Editing a minibinder against a Phytophthora CDC48 N-terminal subdomain protein

The target is a CDC48 N-terminal subdomain domain-containing protein from Phytophthora.

Target sequence: MPKRLSVAPALVDDGSTVSMERSAMEAMGITHGDVVLLAQGGRKTVALARIDASDEAQPEVARVSTIMRRNLRLNIGDDITVTGLGSDVPNGKFIRVLPIDDTVDKEMMGEGLFENYLQPYFADAFRPVQQGDLLLVCCQEGGPDVEFVVVETDPKPHCIVGPKTDIFYNGAPVSRQDVL

Starting binder, the first reference: SKEEIRDLKWLTLFFIKIDIRLAVENSEEFKGLSKKEIEKLVQKYYNEFKEIISEEFEKLLYQ

Computed backbone of the complex, before any changes:
């Protein structure tokens, strides 16, 4: 049974995870590391479930990252539904992403976009992605953050980006207005 | 299966990195560090765990 949870800020602002109190996850049949569907108002995304081990964990609260709240158009205190997907989310054959135009300039485009942003973001990771979502990708070496839109996943509408997943990033940057 | 073990490896490594970031970001010792400095520490500690965890998963794959 999907459960309605109240949205709170994430403790670690990672765009691929959602954290919830242990007993709430147990009641939903969700294990630490399962993929879950987050939904509100016809908008959906996927995330990895993690146990909120903080002293402030509350059974009716889900901690949702900043970028994930933007993707679902959530405010703090809004409700979301959480549904376990278990192993139903396939490893991706490919994804296609394009940068948001107001987060990049011409010098950042090309192979540098992959080498400095996308490759490190997805390397050593296990990230579910939803077609249509924004990704916030931070540069560890002092460059600016870049936002990407996931324009396509195969399979649709979501997949796990793993080591065998092809990442296509060629194309013109996308206007933020076109994503909103 | 071997694919499931590899998926578990990457999930495990990913969660270790997140747990390290949580610990660093909430540490009084590192309070006030810039975002770049935090990422350097996280990557440093992560690299130490990655070698150990990868070796253990190789044992599982090749038993």
């Amino acid at each position: 049974m999907p459960k309605r949870l109240s949205v709170a800020p994430a403790l670690v602002d990672d765009g691929s995870t959602v954290s919830m109190e242990r007993s709430a996850m147990e009641a939903m049949g969700i294990t630490h590391g399962d993929v879950v569907l987050l939904a509100q108002g016809g908008r959906k995304t996927v995330a990895l479930a993690r146990i909120d081990a903080s002293d402030e964990a509350q059974p009716e609260v889900a901690r949702v990252s900043t970028i994930m709240r933007r993707n679902l158009r959530l405010n703090i205190g809004d409700d979301i539904t959480v549904t376990g997907l278990g192993s139903d989310v396939p490893n991706g054959k490919f994804i296609r992403v394009l940068p948001i135009d107001d987060t990049v300039d011409k010098e950042m485009m090309g192979e540098g976009l992959f080498e400095n942003y996308l490759q490190p973001y997805f390397a050593d990771a296990f990230r579910p992605v939803q077609q249509g979502d924004l990704l916030l990708v931070c540069c560890q070496e002092g460059g600016p953050d870049v936002e990407f839109v996931v324009v396509e996943t195969d399979p649709k509408p979501h997949c796990i980006v793993g080591p065998k997943t092809d990442i296509f990033y060629n194309g013109a940057p996308v206007s933020r207005q076109d994503v909103l | 299966s071997k694919e499931e073990i590899r998926d578990l490896k990457w999930l495990t490594l990913f969660f270790i990195k997140i747990d390290i970031r949580l610990a660093v970001e909430n540490s009084e010792e590192f309070k006030g560090l810039s975002k770049k400095e935090i990422e350097k520490l996280v990557q440093k500690y992560y690299n130490e765990f990655k070698e150990i965890i990868s070796e253990e998963f190789e044992k599982l794959l090749y038993q």

All structures and binding changes here are computed predictions, not observations.

1. What do K9Y, L11F, F14P and F15E do together? On the binder's first helix, Lys9 has no lasting contact, Leu11 touches target Gly33, Leu48 and Phe126, Phe14 meets target Ser16, Leu48 and Ala125 through Arg127, and Phe15 meets target His32, Gly33, Leu48 and Arg50. Predicted affinity is far lower, and the binder cannot be reliably placed. Proline may disrupt the helix, though no edit is tested alone.

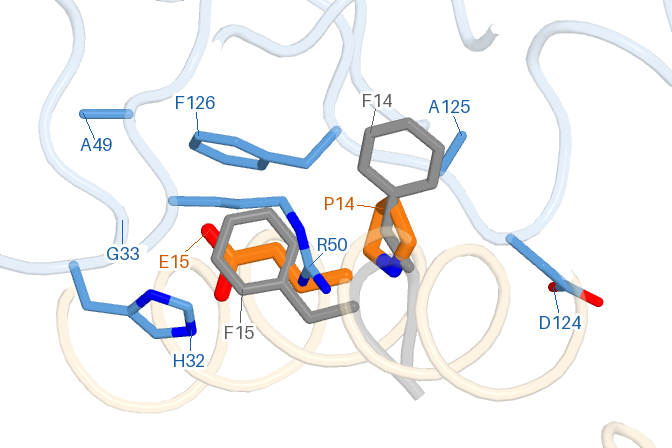
F14P and F15E overlaid on the earlier pose near target His32, Arg50 and Phe126, with old side chains gray, new ones orange and target residues blue. These views use one predicted model apiece and draw its polar contacts as dashes; the text counts only contacts that most of the models share.

2. Does I18L matter, given that binder Ile18 touches target Val12 and Arg50? Predicted affinity is about the same, and the reference stays. Leucine keeps Arg50 and trades Val12 for target Asp14, while binder Glu3 loses its hydrogen bond to target Asn91. Either hydrophobic shape seems to fit.

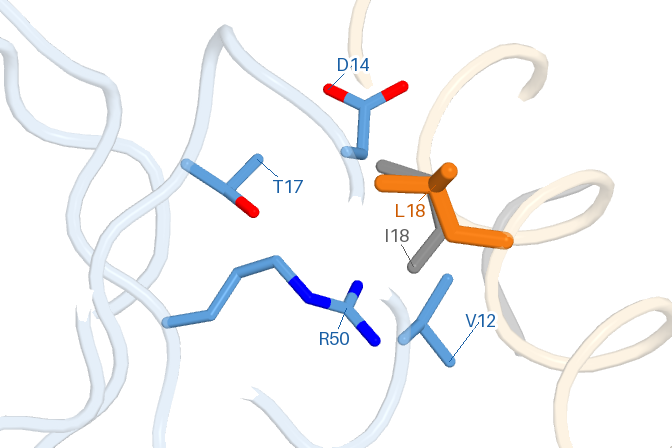
I18L beside target Val12, Asp14, Thr17 and Arg50.

3. What about F15Y, which adds a hydroxyl to the binder ring lying against target His32, Gly33, Leu48 and Arg50? The modelled interaction gets much weaker, leaving no dependable pose. The site probably lacks room or a hydrogen-bond partner for that hydroxyl.

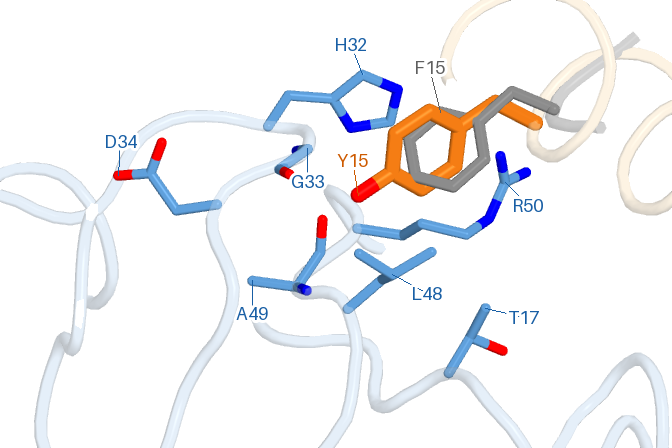
F15Y overlaid on the earlier pose near target His32, Gly33, Leu48 and Arg50.

4. How does L22V fare, shortening a binder side chain that reaches target Leu11 and Val12? It is inferior by the score. Valine retains only Val12, and binder Ile18 shifts from Val12 to target Asp14. Thinner hydrophobic cover of this target loop may explain the loss.

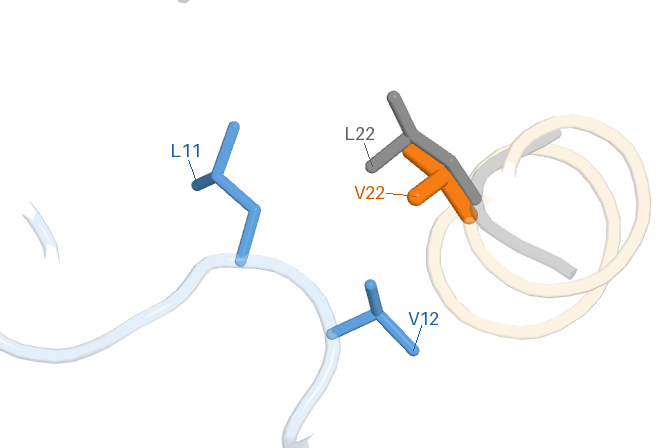
L22V beside target Leu11 and Val12.

5. What follows from combining L13I, F15Y, R21K and K50R? Binder Leu13 grazes target Asp124, Phe15 lies by target Leu48, Arg21 touches target Val12, and Lys50, on the second helix, forms a salt bridge with Asp124. Predicted affinity is much lower, with the placement uncertain. F15Y alone did as much, so little is learned about the other edits.

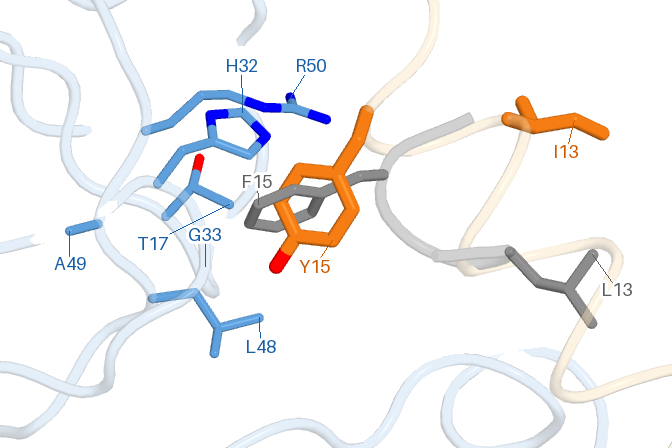
F15Y and L13I, with target His32, Gly33, Leu48 and Arg50.

6. What does F14W do where binder Phe14 sits among target Ser16, Leu48, Ala125, Phe126 and Arg127? The variant is far inferior by the score and has no trustworthy pose. Tryptophan's double ring is probably too large for this space.

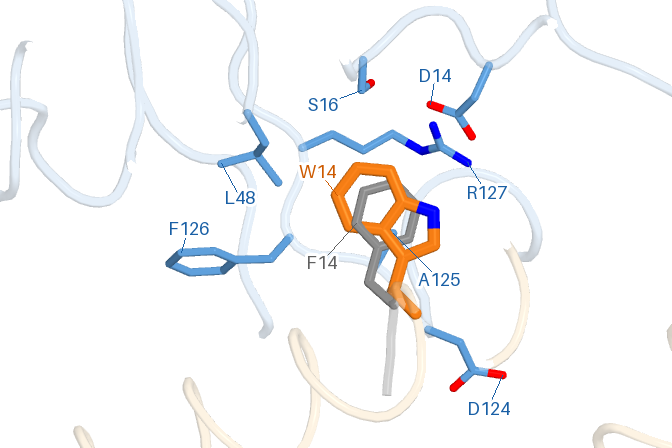
F14W among target Ser16, Leu48, Ala125, Phe126 and Arg127.

7. How do D7N, F14H, F15D and I18L combine? Binder Asp7 hydrogen-bonds to target Asn91 and touches Phe126, the two phenylalanines share target Leu48, and Ile18 meets target Val12 and Arg50. The modelled interaction gets weaker. Binder Asn7 keeps the old contacts, and Leu18 behaves as before. Binder His14 hydrogen-bonds to target Asp14 and the Phe126 backbone, while Asp15 hydrogen-bonds to target His32 and pairs with Arg50. Neither reaches Leu48, so the new polar bonds may not repay the lost hydrophobic contact.

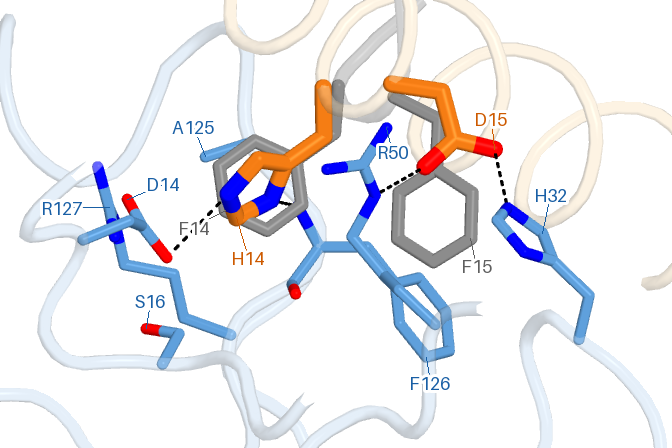
F14H and F15D near target Asp14, His32, Arg50 and Phe126.

8. What happens when I18E puts a negative charge where binder Ile18 touches target Val12 and Arg50? Predicted affinity is far lower, and no reliable complex emerges. Although an arginine is nearby, this partly covered position appears to need a hydrophobic side chain, as both isoleucine and leucine provide.

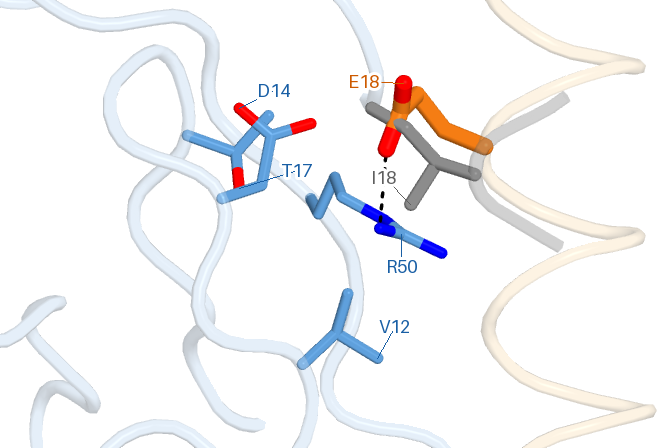
I18E near target Val12, Asp14, Thr17 and Arg50.

9. What comes of W10Q, which replaces the large binder ring resting on target Asp124 and Pro163? Predicted affinity is higher, and this design becomes the reference. Glutamine keeps Pro163, adds target Phe126 and hydrogen-bonds to the backbone of target Ala125. That bond plausibly outweighs the lost bulk, even though binder Glu3 lets go of target Asn91.

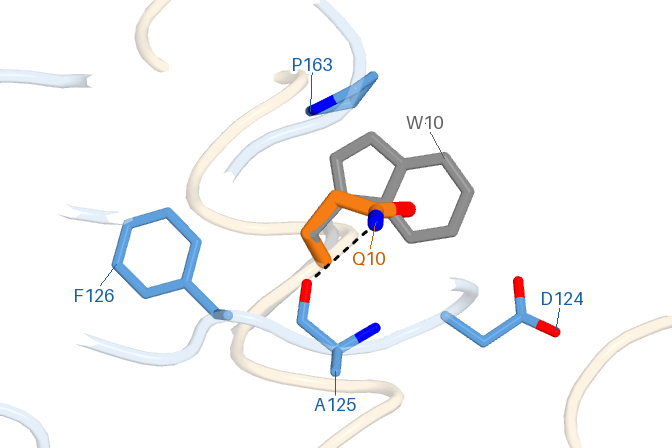
W10Q beside target Asp124, Ala125, Phe126 and Pro163.

10. How does this reference respond to L11I, L13E, F15Y and K50M? Binder Leu11 and Phe15 share target Gly33 and Leu48, while Leu13 brushes target Asp124 and Lys50 pairs with it. The modelled interaction gets much weaker, and the pose is unresolved. Tyrosine is again a likely cause, though swapping a salt bridge for a negative charge near Asp124 could contribute.

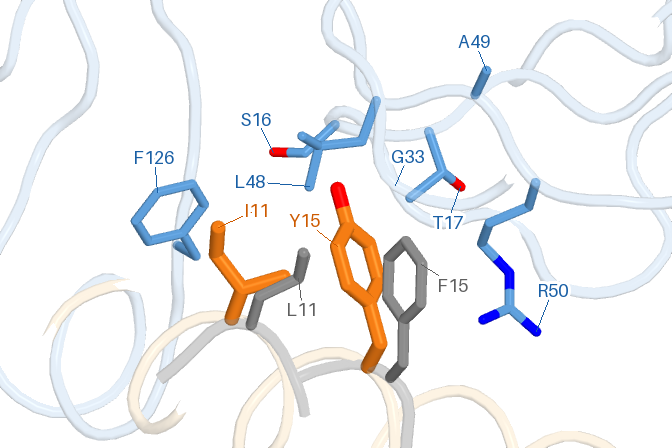
F15Y and L11I overlaid on the earlier pose near target Gly33, Leu48, Arg50 and Phe126.

11. Where do F15A, R21Q, E39Q and K50D lead? Binder Phe15 covers target Gly33 and Leu48, Arg21 touches target Val12, second-helix Glu39 skims target Gln140, and Lys50 pairs with target Asp124. The result is far inferior by the score, without a credible placement. Alanine may leave a cavity and binder Asp50 may repel Asp124, but the effects cannot be separated.

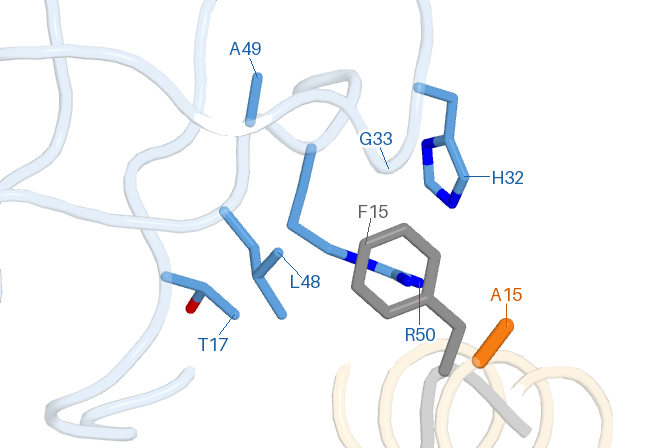
F15A near target His32, Gly33, Leu48 and Arg50.

12. What is the effect of L11I, F14H, E39F and Y46F? Binder Leu11 and Phe14 both contact target Leu48 and Phe126, Glu39 only just reaches target Gln140, and Tyr46 rests against target Asp124. The modelled interaction gets stronger, and all four edits join the reference. Binder Ile11 keeps Leu48 and Phe126 but loses target Gly33, Phe39 settles against Gln140, and Phe46 stays on Asp124. Binder His14 again bonds to target Asp14 and the Phe126 backbone, now with Phe15 intact, which may matter, although no single edit can be credited. Elsewhere, binder Glu3 regains target Asn91, and binder Arg6 comes near the like-charged target Lys164.

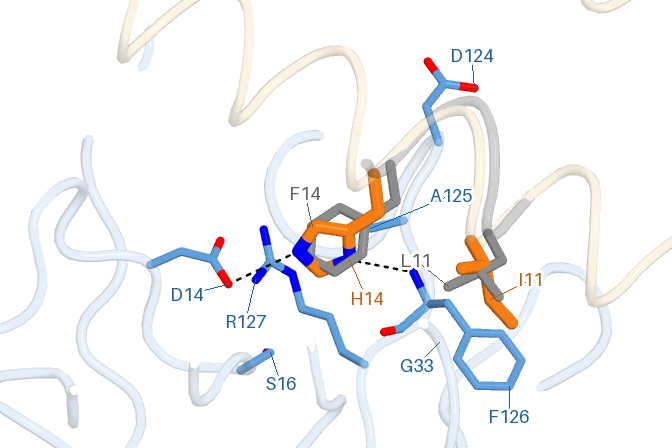
F14H and L11I near target Asp14, Gly33, Ala125, Phe126 and Arg127.

13. What if E3A, D7Y, L22Y and K50N come together? Binder Glu3 and Asp7 hydrogen-bond to target Asn91, Leu22 touches target Val12, and Lys50 pairs with target Asp124. Predicted affinity is lower. Both Asn91 bonds vanish, and binder Asn50 offers Asp124 a hydrogen bond in place of the salt bridge. These losses probably outweigh binder Tyr22's added contact with target Leu11.

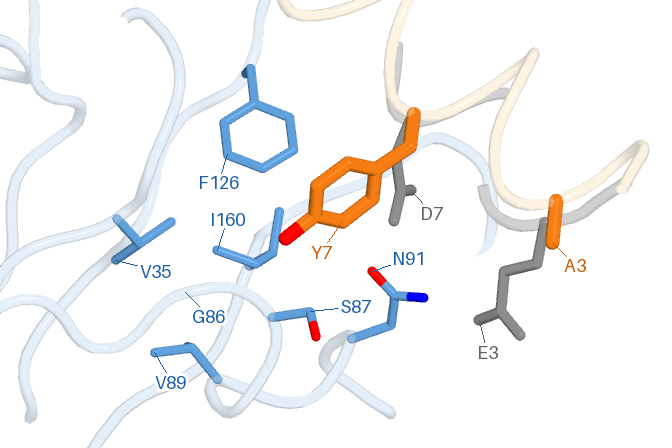
D7Y and E3A near target Val89, Asn91 and Phe126.

14. Does S54V change anything at a second-helix binder position with no persistent target contact? The score is essentially level, so the edit is not kept. Valine also stays clear of the target, which likely explains the indifference.

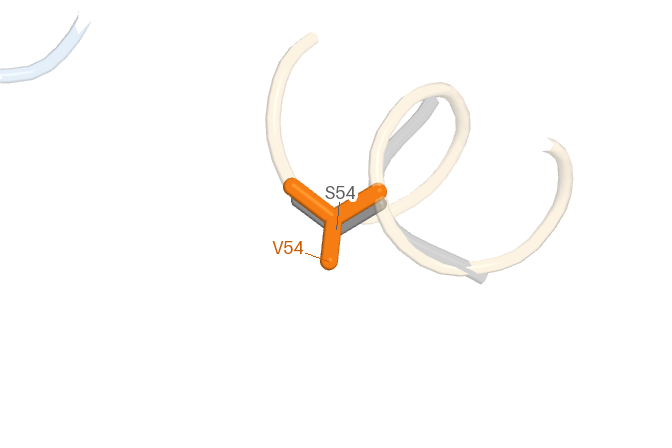
S54V, with no target residue close enough to draw.

15. How does I18L fare now that binder Ile18 touches target Val12, Asp14, Thr17 and Arg50? Predicted affinity is roughly unchanged, and isoleucine stays. Leucine keeps all but Val12, again suggesting that either side chain serves.

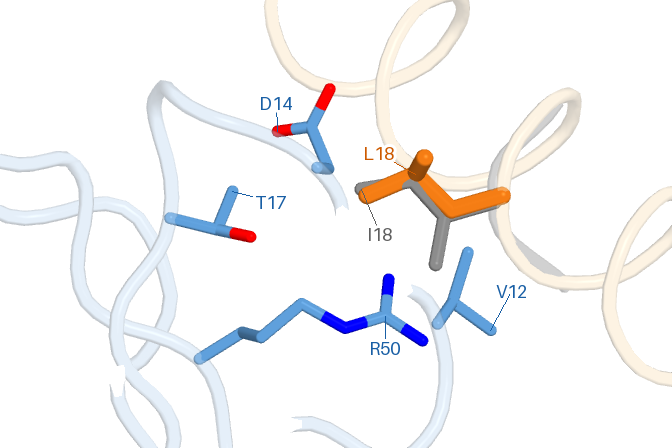
I18L beside target Val12, Asp14, Thr17 and Arg50.

16. What do E3H, D7E, R21K and L22F bring? Binder Glu3 and Asp7 bond to target Asn91, while Arg21 and Leu22 touch target Val12. The modelled interaction gets far weaker, with no convincing pose. Both ends of the helix's contact surface change at once, and the contacts do not reveal which edit is responsible.

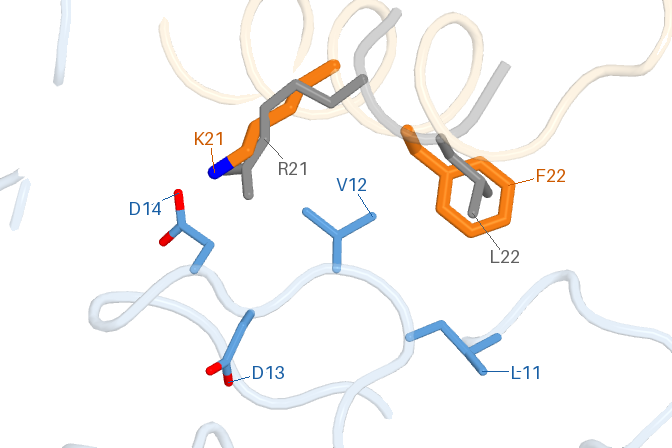
L22F and R21K near target Leu11, Val12, Asp13 and Asp14.

The best design is the reference from trial 12, carrying W10Q, L11I, F14H, E39F and Y46F. Its predicted affinity is far higher than the start's, and its interface is modelled with confidence.

Final sequence: SKEEIRDLKQITLHFIKIDIRLAVENSEEFKGLSKKEIFKLVQKYFNEFKEIISEEFEKLLYQ

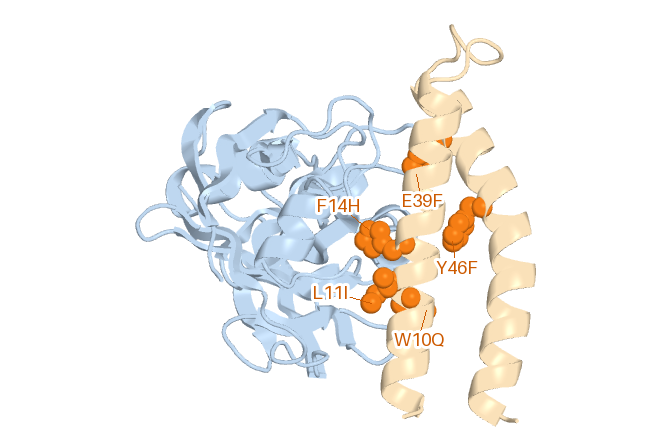
The whole final complex, with the target pale blue, the binder pale orange and side chains that differ from the start as orange spheres.

The predictions favor a first helix with a hydrophobic centre: Phe15 against target Gly33, Leu48 and Arg50, an aliphatic residue at 11, isoleucine or leucine at 18, and leucine at 22 beside target Val12. Around it they favor well-placed polar groups, most clearly binder Gln10 bonding to the target Ala125 backbone.

With less direct evidence, they favor binder His14 between target Asp14 and Phe126, Glu3 and Asp7 at target Asn91, and phenylalanines at 39 and 46. The best model also retains salt bridges from binder Asp19 to target Arg50 and from binder Lys50 to target Asp124. The predictions argue against tryptophan at binder position 14, tyrosine at 15, glutamate at 18 and valine at 22, and every variant that replaces Phe15 scores lower.